Side-chain substitutions in a minibinder against a phage protein

The target is a phage protein: MSQKKVFTSEQAKEIGRMLGVSWKKFDIEQFRMGLDVELEHGTCDSHTNVTGDDGFVTGKIALAHLNEFPDYYTRLEKMEEEAEAFWEGK

The starting binder is: SPEEEQARFDIGFLERRGQVIIRFAFDQARDAGGSEEEARAAAQLARNNFRKTRRRTRLLFEQFLEEAAQ

Co-folded model of the target and the binder:
């Protein structure tokens, strides 16, 4: 259903600026969504804090995906919602 | 059909997603000074986690294509 929100828009702006993001290719909300998604799926959640290292690593993954599609995380969420609805009906 | 084309696109999307995550895990381990063996282990861990996380989504689209081919 919903992802736990970990990163604020302000945190996403800072991480993106550290990574050299210009915000011209994709919306900052896409990047913020990517940080939440990739943190949840890319790390051991019980020992992970939101730190500069975690945000930097997570941000590199999100940036790689957003360079493929500027609305990457909207597309991913739609696919996941469709699958979740299908399996809930089983 | 449009539905079949969409399912193939979605499967490709998920495959490319996994490839990015796995490559990143490998490269990050090497950049941190890890051996090639350690990097392969990190990549395998990332592969296992990705498969677990996205299995239901991928299975849906793979099942759809299998049924459409019948």
């Amino acid at each position: 259903m919903s992802q736990k929100k970990v990163f604020t828009s302000e945190q996403a702006k800072e991480i993106g600026r550290m990574l050299g993001v210009s915000w011209k290719k994709f919306d900052i909300e896409q990047f913020r969504m990517g940080l939440d998604v990739e943190l949840e799926h890319g790390t051991c959640d019980s020992h992970t804090n939101v730190t500069g290292d975690d945000g930097f690593v997570t941000g590199k993954i999100a940036l790689a995906h957003l360079n493929e599609f500027p609305d990457y995380y909207t597309r991913l969420e739609k696919m996941e919602e469709e699958a979740e609805a299908f399996w809930e009906g089983k | 059909s449009p539905e079949e084309e969409q399912a193939r696109f979605d499967i490709g999307f998920l495959e490319r997603r996994g490839q990015v995550i796995i490559r990143f895990a490998f490269d990050q381990a090497r950049d941190a000074g890890g051996s090639e063996e350690e990097a392969r282990a990190a990549a395998q861990l990332a592969r296992n986690n990705f498969r677990k996380t996205r299995r239901r989504t991928r299975l849906l689209f793979e099942q759809f294509l299998e049924e459409a081919a019948q």

All structures and effects on binding described here come from computation, not experiment.

What does R to W at position 17 of the binder do? R17 forms a salt bridge with target E38 and hydrogen bonds to H65 and Y72. The mutant comes out far behind the start in the prediction. It cannot be placed reliably, probably because tryptophan cannot reproduce that charged, polar network.

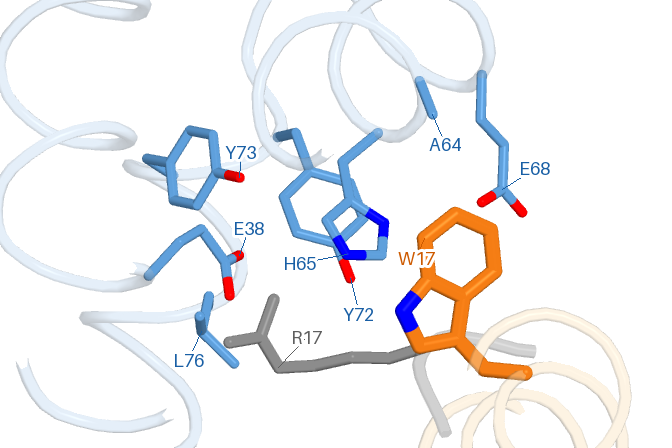
R to W at position 17, overlaid on the earlier pose near target E38, H65 and Y72, with the old side chain gray, the new orange and target residues blue. Throughout, dashed lines are the polar contacts of just the one model drawn; only those that persist from model to model count as bonds in the text.

How about F to I at position 13 with R to M at position 17? Beside the arginine's network, F13 nestles among target F69, Y72, R75, L76 and M79. The pair is predicted to diminish binding sharply. No dependable pose emerges, and either loss could be responsible.

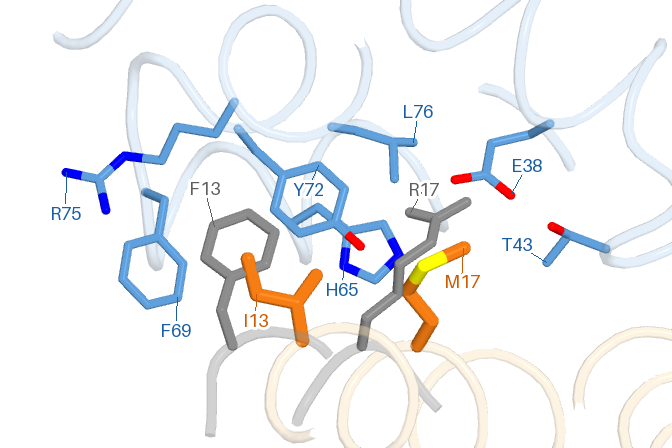
Substitutions to I13 and M17, with target E38, H65, F69 and Y72.

What follows from I to Q at position 21 with F to L at position 61? I21 only grazes target E38, I61 and H65, while F61 rests on M79. This mutant comes out ahead in the prediction and becomes the current lead. Q21 hydrogen bonds to target E38 and H65 and touches H41, whereas L61 has no lasting contact. An amide plausibly suits this polar patch, though neither substitution is tested alone.

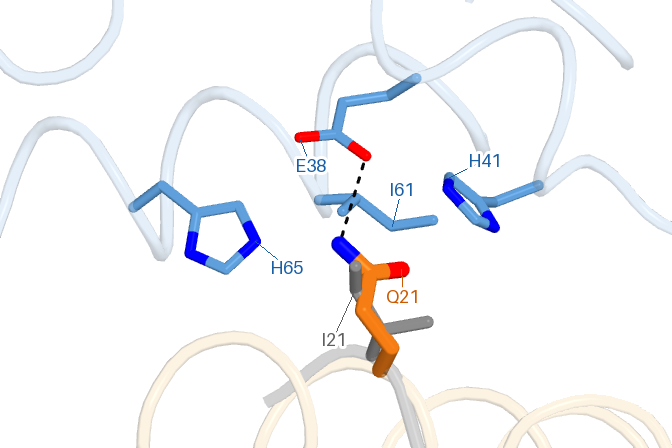
I to Q at position 21, with target E38, H41 and H65.

Does V to R at position 20 with Q to I at position 21 matter? V20 touches target H65, and Q21 bonds to E38 and H65. Predicted binding stays about level, so the lead is kept. R20 gains a hydrogen bond to target H65 and a salt bridge with E68, perhaps offsetting the bonds lost at I21, which simply touches target I61.

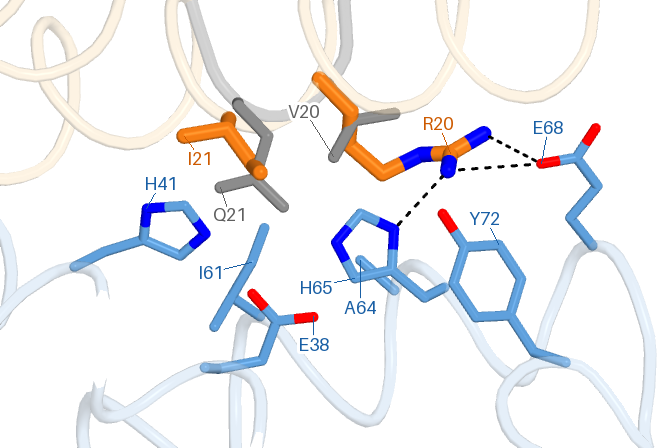
Substitutions to R20 and I21, with target E38, I61, H65 and E68.

What about R to F at position 17 with F to Y at position 24? R17 holds its polar network, and F24 lies against target K60 and I61. The pair is expected to reduce affinity greatly. No trustworthy pose results, and the earlier substitutions at 17 make the missing arginine the likelier cause.

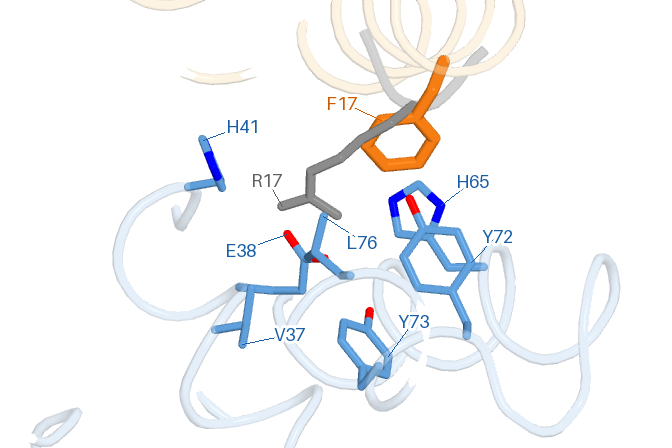
R to F at position 17, overlaid on the earlier pose near target E38, H65 and Y72.

How does D to T at position 10 fare? D10 leans on target M79. The mutant falls far behind in the prediction and cannot be positioned with confidence. That modest contact does not explain so large an effect.

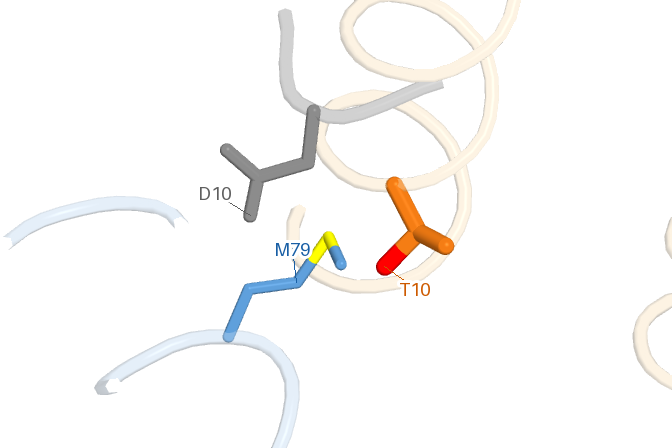
D to T at position 10, beside target M79.

What happens with A to R at position 32 and R to T at position 54? A32 has no stable contact, while R54 touches target L76 and forms a salt bridge with E80. The pair is predicted to boost binding and is carried forward. R32 merely brushes target V57 and T54 holds no contact, but binder R17 and T53 now engage target H41, while Q21 loses its bond to H65. A shorter residue at 54 may let its neighbors settle differently.

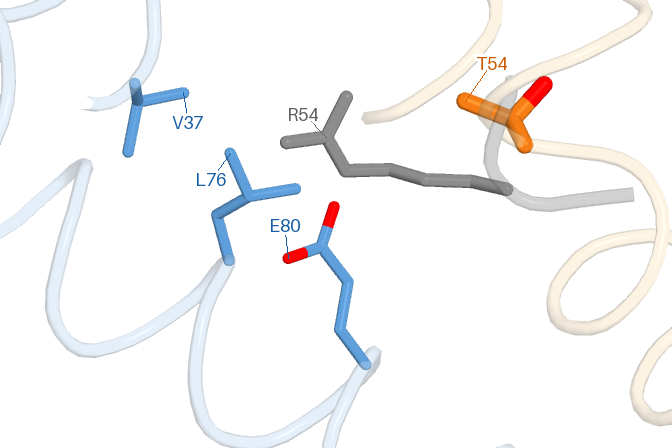
R to T at position 54, with target V37, L76 and E80.

Where do R to M at position 16 and R to Q at position 56 leave the design? R16 pairs with target E68, and R56 lies against W87, with a backbone hydrogen bond. The mutant lands far behind the current lead in the prediction, without a reliable pose. Removing positive charges near an acidic surface may be the cause.

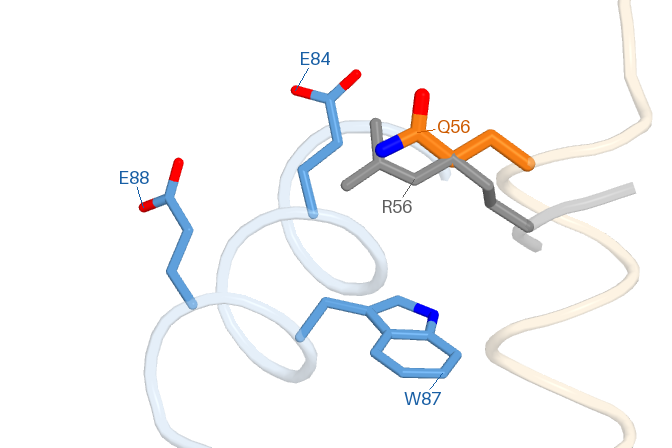
R to Q at position 56, with target E84, W87 and E88.

What is the effect of F to D at position 13 with Q to D at position 28? F13 fills the pocket around target Y72, and Q28 touches V57. Expected affinity is greatly reduced. There is no credible pose, but burying a carboxylate in a largely hydrophobic pocket is probably costly.

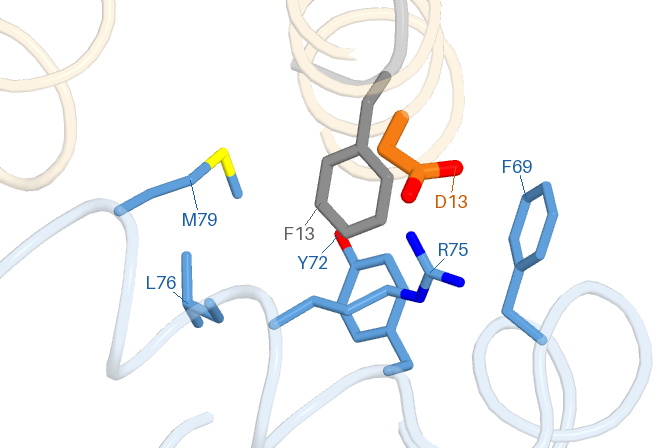
F to D at position 13, with target F69, Y72, L76 and M79.

How do F to M at position 9 and R to L at position 16 perform? F9 meets target F69, and R16 pairs with E68. Together they are predicted to diminish binding severely, leaving the placement uncertain. Leucine cannot form the salt bridge, although losing the aromatic contact may also matter.

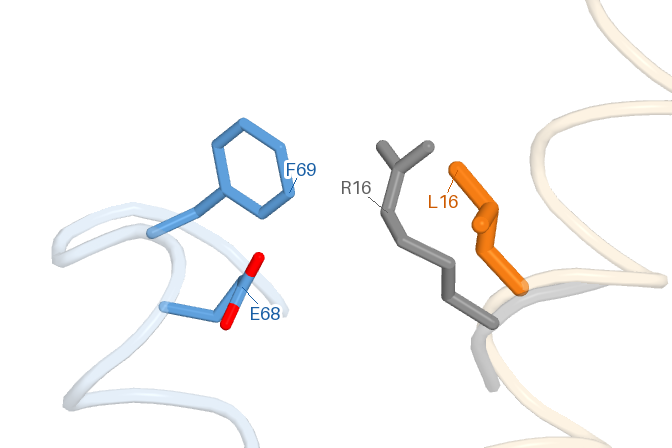
R to L at position 16, with target E68 and F69.

What comes of Q to L at position 28 with R to A at position 32? Q28 rests on target V57, which R32 only skims. Expected affinity is essentially unchanged, and the lead stands. L28 still touches V57 and A32 has no steady partner, hinting that the earlier gain owes more to T54 than to R32.

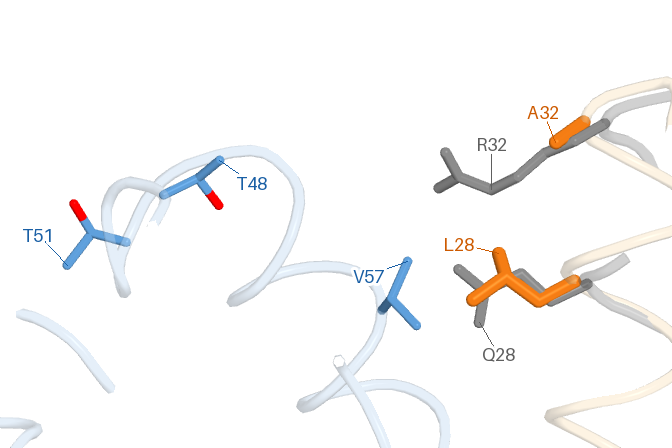
Substitutions to L28 and A32, with target T48, T51 and V57.

How about F to L at position 13 with T to V at position 57? F13 occupies its pocket, and T57 touches target M79 and A83. The pair comes out far behind in the prediction. L13 reaches only target Y72 and R75, V57 meets E80 and A83, and binder R17 loses its hydrogen bonds to H65 and Y72. An underfilled pocket may unsettle the adjoining network.

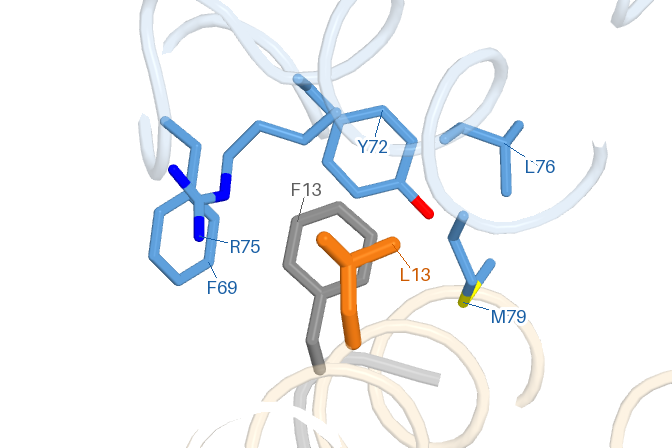
F to L at position 13, with target F69, Y72 and R75.

What does F to D at both positions 9 and 13 do? Both rings contact target F69, with F13 reaching on to L76 and M79. This is expected to reduce affinity drastically. No pose is convincing, presumably because small charged groups cannot cover this nonpolar surface.

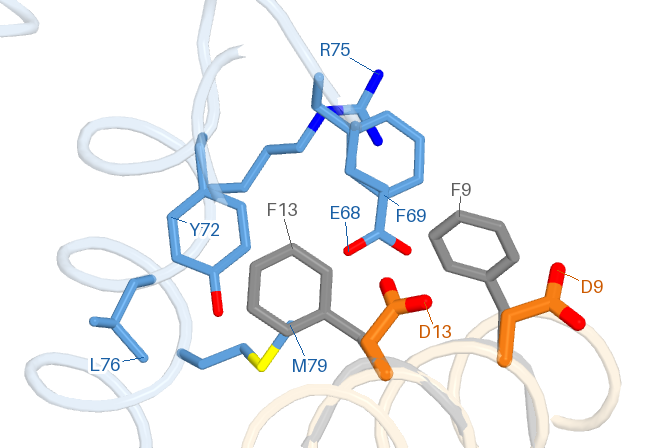
Substitutions to D9 and D13, overlaid on the earlier pose near target F69, Y72 and M79.

Does N to V at position 49 make a difference? N49 hydrogen bonds to the backbone of target H41. The prediction is about even, and the substitution is not kept. V49 sits against target H41 and C44, apparently trading a polar bond for comparable packing.

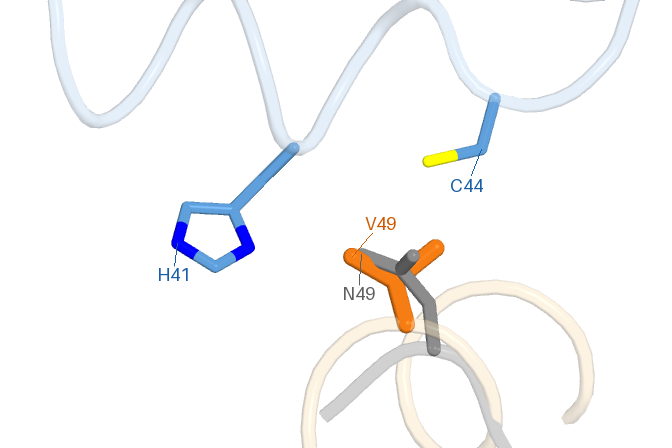
N to V at position 49, with target H41 and C44.

What results from L to A at position 60? L60 lies on target A83 and F86. The substitution is expected to enhance affinity and joins the current lead. A60 keeps those partners and adds W87, while binder Q63 and F64 reach target F86. The smaller side chain probably lets the helices draw closer, outweighing lost contacts with target H41 and the approach of binder D10 to the like-charged target E82.

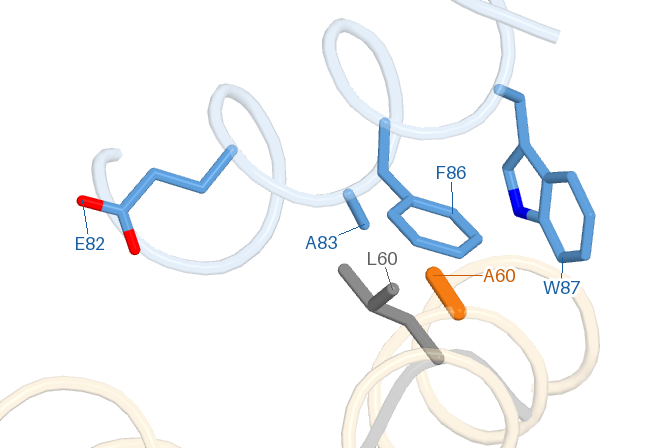
L to A at position 60, with target A83, F86 and W87.

How does F to I at position 13 fare alongside L to K at position 14? Both original residues touch target M79, F13 from within its pocket. Predicted binding is heavily diminished, and no secure pose is found. Losing the ring and putting a charge beside methionine could each contribute.

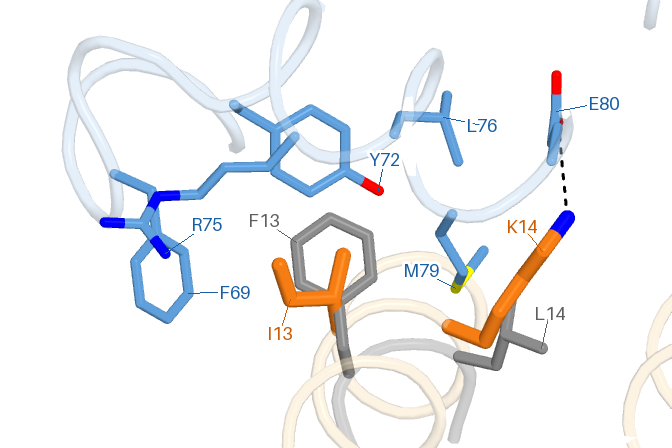
Substitutions to I13 and K14, with target Y72, L76 and M79.

What about F to I at position 9 with F to L at position 13? The rings share target F69 as a partner. The mutant trails far behind in the prediction. I9 just grazes target R75, and L13 retains only Y72 and M79, suggesting that hydrophobicity cannot replace aromatic shape here.

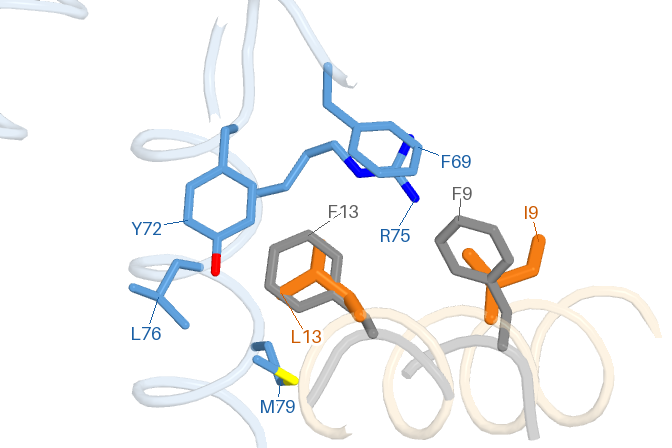
Substitutions to I9 and L13, with target F69, Y72, R75 and M79.

What happens with F to Y at position 13 and A to Y at position 60? F13 sits in its pocket, and A60 against target A83, F86 and W87. The pair is expected to reduce affinity steeply. Y13 hydrogen bonds to target D71 but leaves L76, Y60 exchanges W87 for E82, and binder R17 loses its bonds to H65 and Y72. Added bulk at either site may displace the binder.

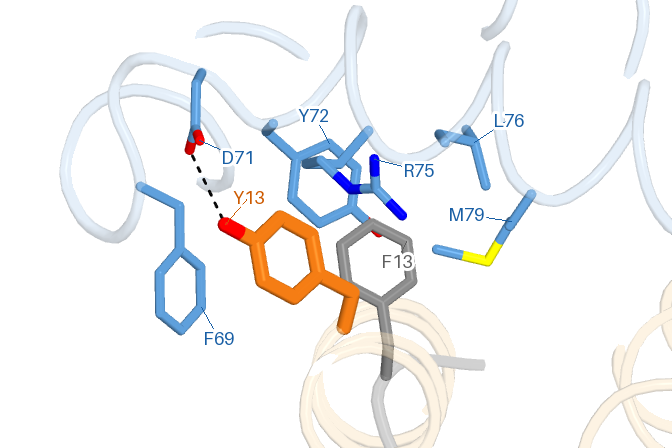
F to Y at position 13, with target D71, Y72 and L76.

How does F to L at position 13 combine with L to R at position 59? F13 spans its pocket, and L59 touches target W87. The mutant comes out far behind in the prediction. R59 still meets W87, but L13 loses target R75 and L76, making poorer pocket filling the likelier explanation.

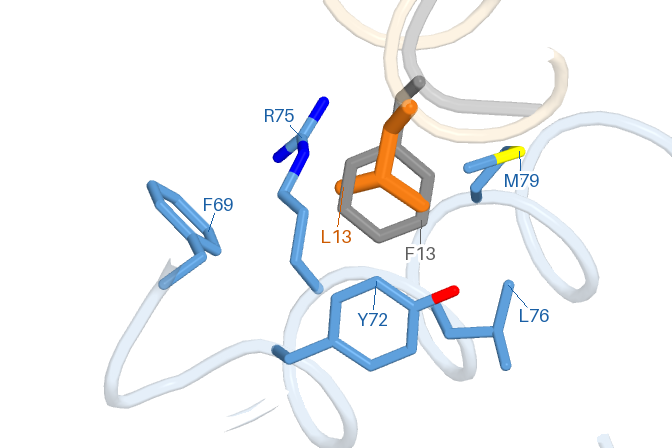
F to L at position 13, with target Y72, R75, L76 and M79.

The best design overall carries Q21, R32, T54, A60 and L61, and comes out far ahead of the start in the prediction: SPEEEQARFDIGFLERRGQVQIRFAFDQARDRGGSEEEARAAAQLARNNFRKTTRRTRLALEQFLEEAAQ

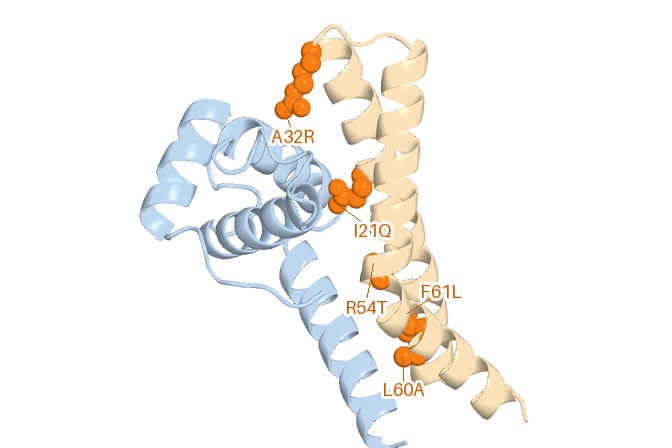
The final complex, with the target pale blue, the binder pale orange and side chains that differ from the start as orange spheres.

On the binder's first helix, the predictions favor phenylalanine at 13 for the pocket formed by target F69, Y72, R75, L76 and M79, and arginine at 17 for target E38, H65 and Y72. Every mutant replacing either falls far behind, although F13 is never changed alone. They also favor keeping D10 and, on evidence from paired substitutions, an aromatic ring at 9, arginine at 16 and a hydrogen-bonding glutamine at 21.

On the second helix, they favor a small residue at 60 against target A83, F86 and W87, probably with a short one at 54 and arginine retained at 56. Binder positions 28, 32 and 49 appear more tolerant. The changes to avoid are charged or aliphatic replacements for the rings at 9 and 13, and nonpolar replacements for the arginines facing target E38 and E68.